Tuning a nanobody against ribosomal protein uS10

The chemical problem at this site is how to cover exposed aromatic and aliphatic side chains, spread over strands and loops, while accommodating the arginines and lysines among them. The target is small ribosomal subunit protein uS10 from an unclassified Halobacteriales archaeon, and the binder is a 113-residue nanobody.

Target sequence: MTSVTKLTLSSGDRGTLDAVVSDIVSVVERKGADLRGPHTDPPTEYRVPRSKTLTGGGGRFSPWSYTVYTREMEIVGHEDAARVAATYEFPPKVHVEVELDRIHTAGSRNR

Starting nanobody: QVQLQESGGGLVQAGGSLRLSCAASGNTFGIILVGWYRQAPGKEREFVAAIAYEDTTDYADSVKGRFTISRDNAKNTVYLQMNSLKPEDTAVYYCASIITPYWGQGTQVTVSS

This is the structural model for those sequences.
């Protein structure tokens, strides 16, 4: 049985996001963990509705747009590396989501 | 999914001030882009202010110069500072997640003359 720790990191500040991702990759690799990614997701652009509903309509949006950048990575096994990555002191501008999964492998080998 | 809880509403004299809070819990991805909206009795819900994670802001013309939106990302909380309040500001104020559309339950603000 093998644990997989998935980190999803998002920010409107691309530079800060990539610096944090680089630092986490370095820590995880120094511990010798099996790291998948980091993967770059397509950026998502949002605009603020100025209408009475959140779905908005027509040209009833704020004149500015907001781009969210997202990076994903997975740490396979290696509980110590996963714990260090999940408890990293993220800057206020970086949002982090941590998911834990377990995978079953035939013959108890990591897949 | 994000959950949003407004607080800080109440009764205040015209010209006074209130500070509303919007505390987020659950999946806080939803507070990357947050709006304040309000609904007065017998009227449609209307936009008040919005803020992005890195503090970019937008305001309705009717509140510019009087209201200030801000955030504390360490506390997953968005604030609306309301100064120079007028009776026309009387409404239920809602915070809302824009990225994953969700309304808070609302907090009543009553401005007496």
């Amino acid at each position: 049985m093998t644990s997989v720790t998935k980190l999803t990191l998002s920010s409107g500040d691309r530079g800060t996001l990539d610096a944090v991702v680089s630092d986490i990759v370095s820590v995880v690799e120094r511990k010798g963990a099996d790291l998948r990614g980091p993967h770059t997701d397509p950026p998502t652009e949002y605009r603020v509705p100025r209408s009475k509903t959140l779905t908005g309509g027509g040209g009833r949006f704020s004149p500015w747009s907001y781009t969210v950048y997202t990076r994903e990575m997975e740490i396979v096994g290696h509980e110590d590396a996963a714990r260090v990555a999940a408890t990293y002191e993220f800057p206020p501008k970086v949002h982090v989501e941590v998911e834990l999964d377990r995978i079953h492998t035939a013959g108890s080998r990591n897949r | 999914q994000v959950q949003l809880q407004e607080s800080g509403g109440g009764l205040v004299q015209a010209g006074g001030s209130l500070r509303l809070s919007c505390a987020a819990s659950g999946n806080t991805f939803g507070i990357i882009l947050v709006g304040w909206y309000r609904q007065a009795p017998g009227k449609e819900r209307e936009f008040v202010a919005a803020i992005a994670y890195e503090d970019t802001t937008d305001y309705a013309d009717s509140v510019k110069g009087r209201f200030t939106i801000s955030r504390d990302n360490a506390k997953n909380t968005v604030y609306l500072q309301m100064n120079s309040l007028k009776p026309e500001d009387t409404a239920v104020y809602y915070c809302a997640s824009i990225i994953t559309p969700y309304w808070g339950q609302g907090t009543q603000v009553t401005v007496s003359s």

Every structure and effect on binding described here comes from computation, not experiment. Residues are numbered sequentially along each chain, without an antibody numbering scheme. Each step mutates the template, meaning the best design so far, and is compared with it.

1. The Asp58Ile variant of the binder is predicted to keep its affinity. In CDR2, Asp58 forms a salt bridge with the target's Arg50, hydrogen bonds to Ser62 and rests against Trp64. Isoleucine keeps only the Trp64 contact, and the binder's Glu44 also loses its salt bridge to the target's Lys52. These polar links seem dispensable, perhaps because water competes for them. The template stays.

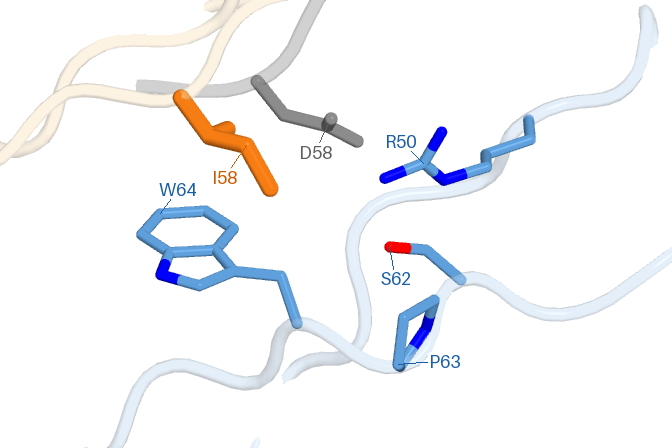
Asp58Ile beside the target's Arg50, Ser62 and Trp64, with the old side chain gray, the new one orange and target residues blue. Each close-up shows one of several predicted models, with close polar atoms joined by dashes; the text goes by what most predictions agree on, which may be fewer bonds.

2. Put simply, Asn27Ala with Ser97Gln makes this binder stick less tightly in the model. Asn27 in CDR1 only grazes the target's Glu97, and Ser97 in CDR3 only grazes its Leu54. The variant has no reliable docked structure, and such faint starting contacts don't explain the loss. Neither mutation is kept.

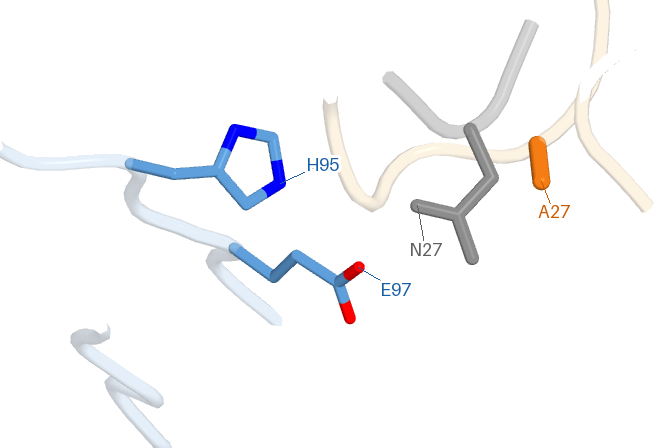
Asn27Ala with the target's His95 and Glu97.

3. If the binder takes on Ser97Val alone, its engagement with the target will likely be impaired. Serine hardly reaches the target's Leu54, yet the valine variant cannot be placed with confidence. My guess is that a larger side chain disturbs CDR3, which would also fit the glutamine result. Serine stays.

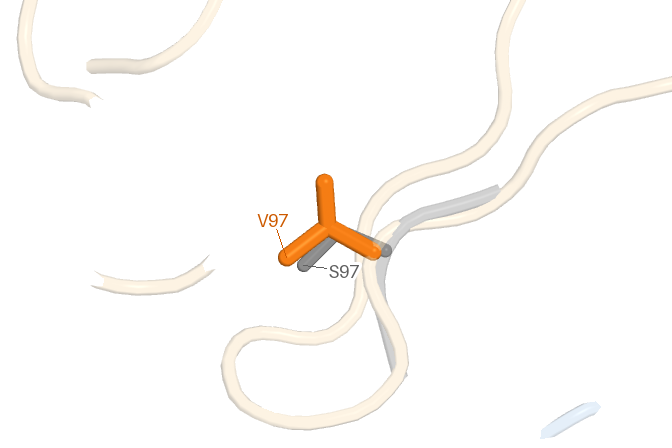
Ser97Val, with no target residue near enough to be drawn.

4. Leu33Arg sharply weakens predicted binding to the target. This CDR1 leucine nestles against the target's Val48 and Trp64, and with arginine no dependable complex emerges. A long, charged side chain is probably a poor substitute for a compact hydrocarbon on that greasy patch. The template keeps leucine.

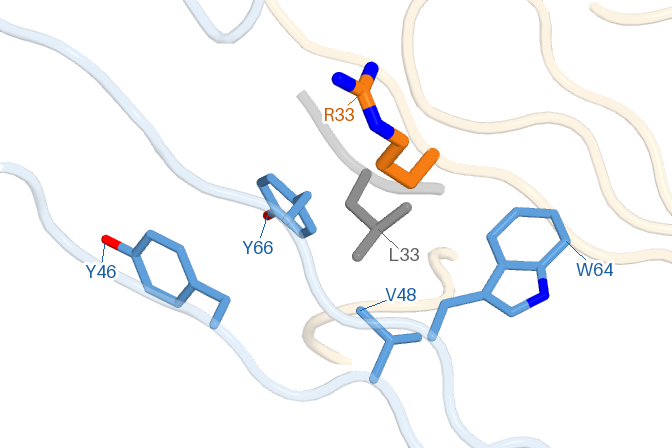
Leu33Arg among the target's Tyr46, Val48, Trp64 and Tyr66.

5. Tried Glu54Asp with Thr56Lys; binding to the target rises, per model. Both sit in CDR2. The shorter Asp54 keeps glutamate's hydrogen bond and packing with the target's Tyr66, and adds contact with Lys93. Lys56 touches Trp64, as threonine does, but also reaches Tyr66. Lysine's methylene chain suits aromatic faces, and an acid suits the neighborhood of Lys93, so either could be responsible. The pair becomes the template.

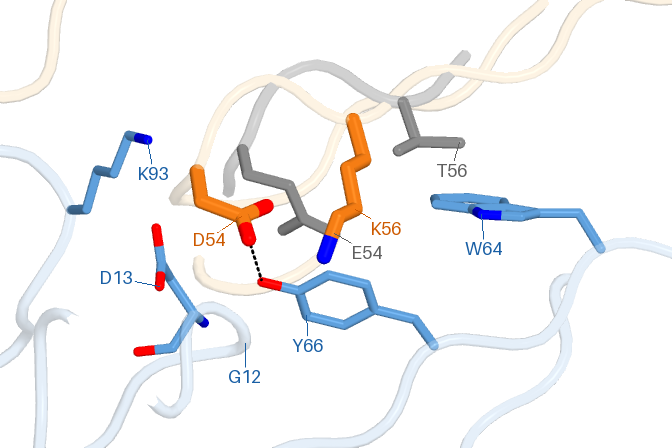
Glu54Asp and Thr56Lys with the target's Asp13, Trp64, Tyr66 and Lys93.

6. Change: Asn27Phe with Ile99Thr. Predicted effect on the binder's hold on the target: looser. Asn27 has no stable contact in this template, whereas Phe27 lies against the target's His95. In CDR3, Thr99 keeps isoleucine's contact with Tyr46 and adds Tyr66. The binder's Ile31 also gains contacts with Ser11 and His95, and its Leu33 with Tyr66. However, the binder's Phe29 and Ile32 both leave His95, and Phe29's backbone hydrogen bond goes too. CDR1 may be trading good contacts for poorer ones, though the more polar threonine could also cost something. Both mutations are dropped.

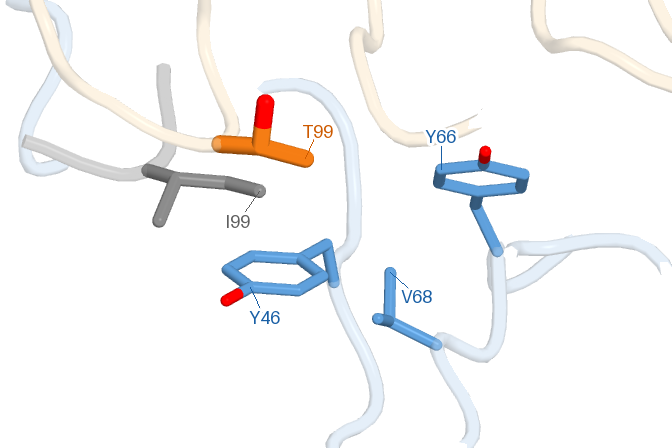
Ile99Thr with the target's Tyr46, Tyr66 and Val68.

7. The Leu33Ala plus Asp58Arg variant loses much of its computed affinity. No trustworthy pose is found. Alanine would leave the target's Val48 and Trp64 less covered, and arginine would put a positive charge where aspartate pairs with the target's Arg50. Either is a plausible culprit, and the template is unchanged.

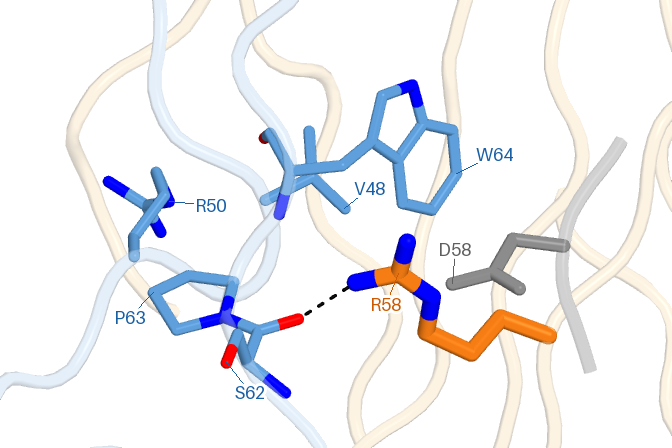
Asp58Arg near the target's Arg50, Ser62 and Trp64.

8. Put simply, Phe29Asn with Leu33Ile is expected to make the binder stick far less tightly. The model settles on no convincing complex. Asparagine removes the CDR1 ring that lies against the target's His95. Isoleucine is as greasy as leucine but branches closer to the backbone, so it may fit Val48 and Trp64 differently. The effects can't be separated, and neither mutation goes forward.

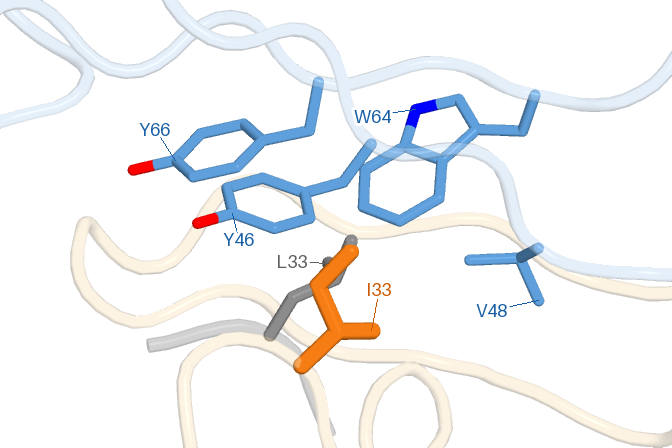
Leu33Ile among the target's Tyr46, Val48, Trp64 and Tyr66.

9. If the binder takes on Tyr53Trp and Ser97Gly, its engagement will likely be preserved. In CDR2, Trp53 covers the target's Lys93, Val94 and His95 as tyrosine does, and adds a hydrogen bond to the Pro92 backbone. Gly97 gives up serine's marginal touch on Leu54. Unless the effects cancel, position 53 accepts a larger ring and position 97 can do without a side chain. The template stays.

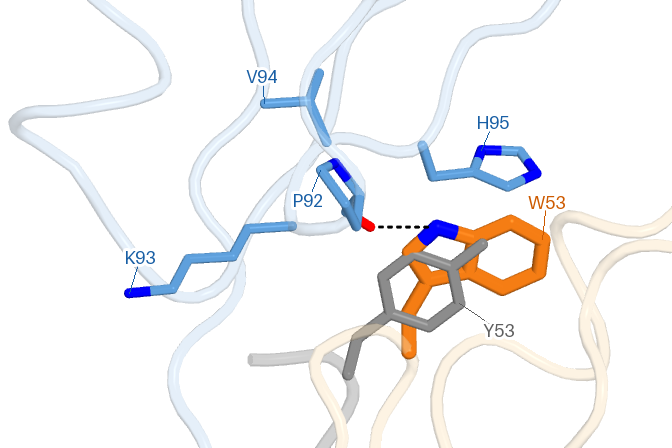
Tyr53Trp against the target's Pro92, Lys93, Val94 and His95.

10. Lys56Ile with Ile99Pro greatly weakens modelled binding. In the template, Lys56 spans the target's Trp64 and Tyr66 while Ile99 leans on Tyr46, but the variant cannot be docked reliably. Isoleucine lacks lysine's reach and charge, and proline restricts the backbone and could reshape CDR3. Both are discarded.

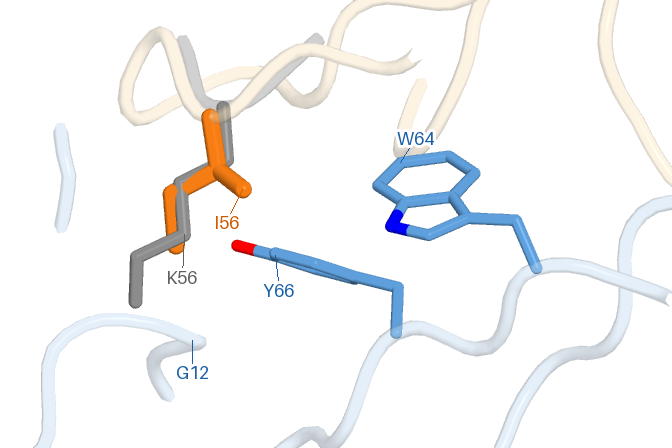
Lys56Ile near the target's Gly12, Trp64 and Tyr66.

11. Tried Ala52Val with Asp58Trp; binding drops steeply, per model. Ala52 in CDR2 fits against the target's Trp64 and Tyr66, while valine touches only Tyr66. Trp58 contacts both rings but gives up the links to Arg50 and Ser62. The binder's Phe47 gains Trp64, but its Leu33 loses that ring, its Tyr37 loses Leu54 and its Thr28 loses a hydrogen bond to His95. Since step 1 tolerates losing aspartate's polar links, I suspect the added bulk shifts the whole fit. Neither is adopted.

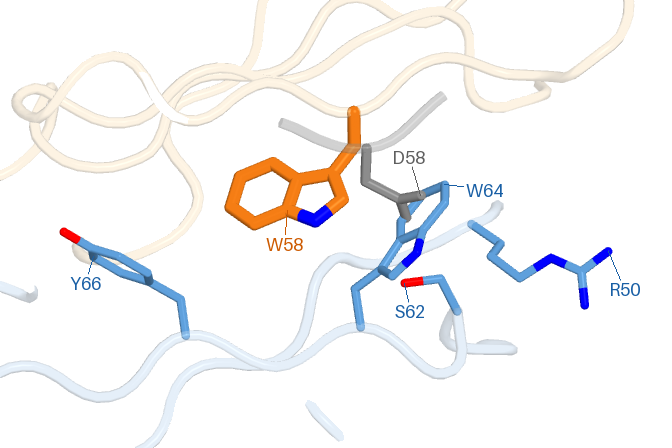
Asp58Trp with the target's Arg50, Ser62, Trp64 and Tyr66.

12. Change: Asn27Tyr with Leu33Phe. Computed effect on the binder's hold: much looser. Tyrosine replaces a residue with no lasting contact, phenylalanine replaces the leucine on the target's Val48 and Trp64, and no credible pose results. A rigid ring may not fit leucine's space, although position 27 could share the blame. The template is retained.

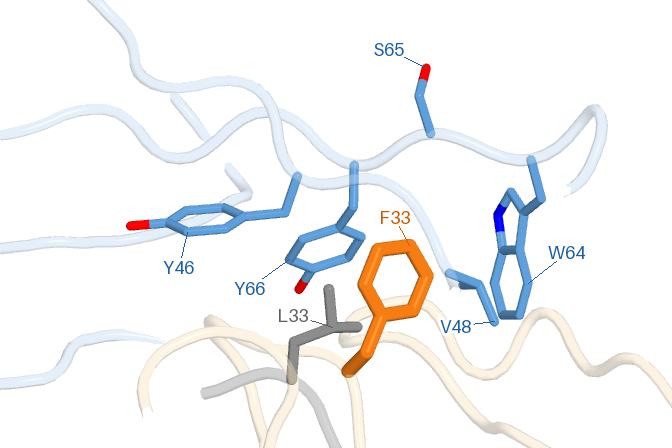
Leu33Phe among the target's Tyr46, Val48, Trp64 and Tyr66.

13. The Asp58Glu variant keeps its predicted affinity. Glutamate reproduces the salt bridge to the target's Arg50, the hydrogen bond to Ser62 and the packing on Trp64. There is apparently room for an extra methylene but no reward for it, so aspartate stays.

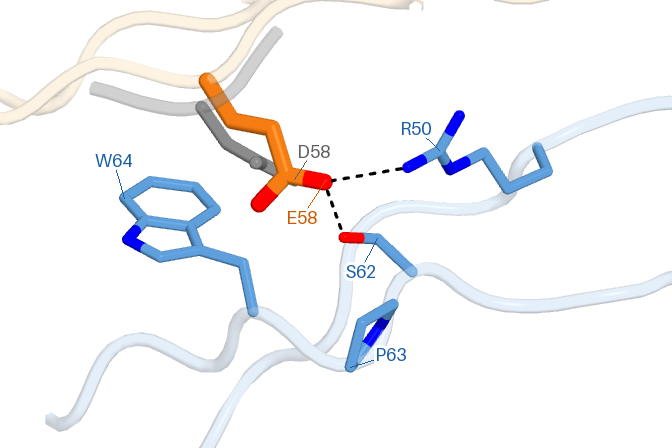
Asp58Glu beside the target's Arg50, Ser62 and Trp64.

14. Put simply, Phe29Gln with Ala52Met makes the modelled binder stick far less tightly. Its position on the target becomes uncertain. Glutamine removes the ring from the target's His95, and methionine may crowd Trp64 and Tyr66 where alanine fits. These echo steps 8 and 11, but neither is isolated, and neither is kept.

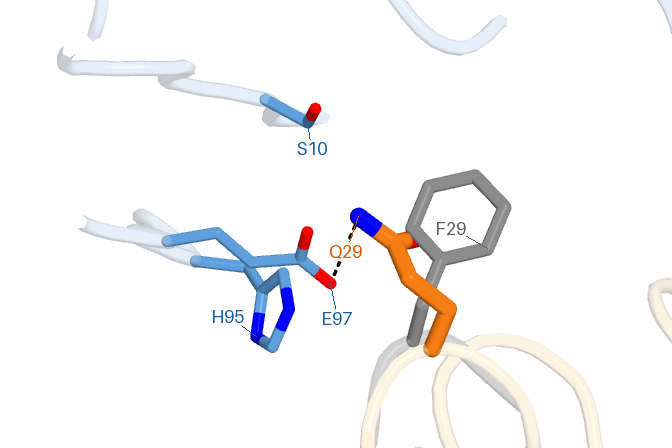
Phe29Gln near the target's Ser10, His95 and Glu97.

15. If the binder takes on Tyr53Lys and Tyr102Ile, its engagement will likely be enhanced. Lys53 keeps tyrosine's packing on the target's Lys93, Val94 and His95, and adds a hydrogen bond to the Pro92 backbone. Position 102 in CDR3 just brushes Leu54 before and after. Meanwhile, the binder's Thr28 and Phe29 lose their hydrogen bonds to His95, and its Ile98 leaves Pro49. Tryptophan also bonds to Pro92 in step 9 without a net gain, so the contacts don't clearly explain this result. Both mutations enter the template.

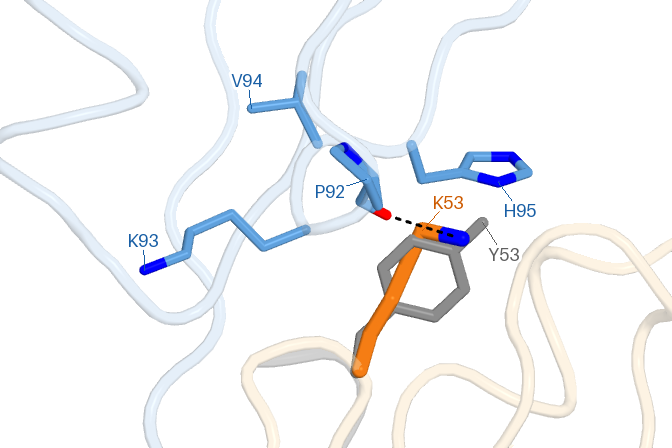
Tyr53Lys against the target's Pro92, Lys93, Val94 and His95.

16. Thr100Asp strengthens predicted binding to the target. Neither residue at this CDR3 position makes a persistent contact, but the binder's Ile98 regains the target's Pro49. The effect looks indirect, perhaps through loop shape or longer-range attraction to the target's basic residues. The mutation is carried forward.

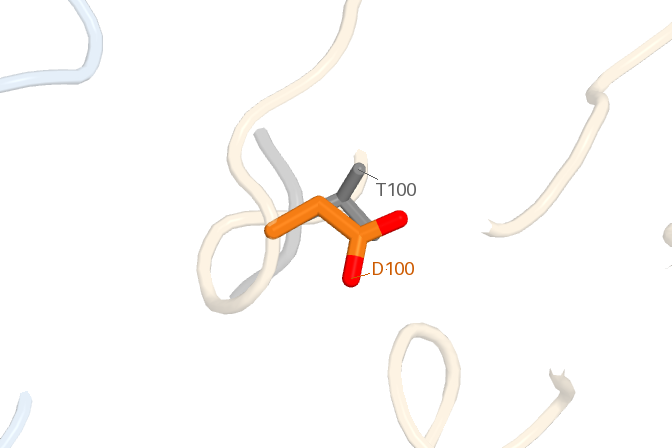
Thr100Asp, with no target residue near enough to be drawn.

The best design overall carries Tyr53Lys, Glu54Asp, Thr56Lys, Thr100Asp and Tyr102Ile. It is predicted to bind far better than the starting nanobody, with a confidently modelled interface.

Final sequence: QVQLQESGGGLVQAGGSLRLSCAASGNTFGIILVGWYRQAPGKEREFVAAIAKDDKTDYADSVKGRFTISRDNAKNTVYLQMNSLKPEDTAVYYCASIIDPIWGQGTQVTVSS

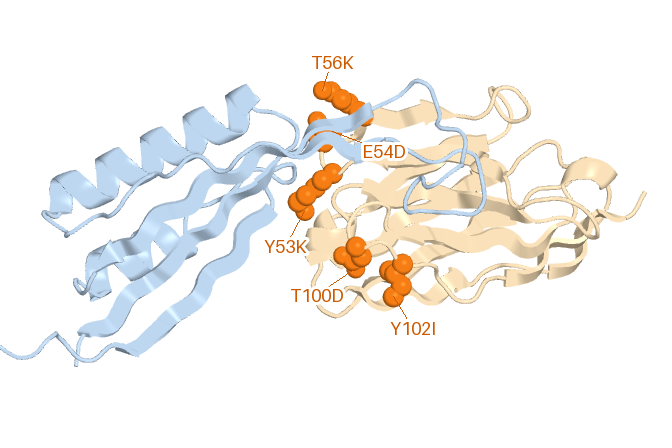
The final complex, with the target pale blue, the binder pale orange and side chains that differ from the start as orange spheres.

So what does this target want? The predictions favor close nonpolar cover of its Tyr46, Val48, Trp64 and Tyr66, all of which the binder's Leu33 touches in the final model. Every variant replacing that leucine fares far worse, though only arginine is tested alone. On weaker, paired evidence, they also favor keeping the binder's Phe29 on the target's His95, its small Ala52 against Tyr66 and its Ile99 on Tyr46. The binder's Tyr37, Phe47 and Trp103, never varied, cover the target's loop from Val48 to Leu54.

In CDR2, the favored combination is a short acid at 54, hydrogen bonded to the target's Tyr66, between lysines at 53 and 56 that reach the Pro92 to His95 stretch and Tyr66, respectively. Binder position 58 accepts aspartate, glutamate or isoleucine, and in the final model it only packs on Trp64. In CDR3, the predictions favor a small residue at 97 and aspartate at 100. They argue against arginine at 33 and valine at 97 and, less directly, against rings at 27, extra bulk at 52, arginine or tryptophan at 58 and proline at 99.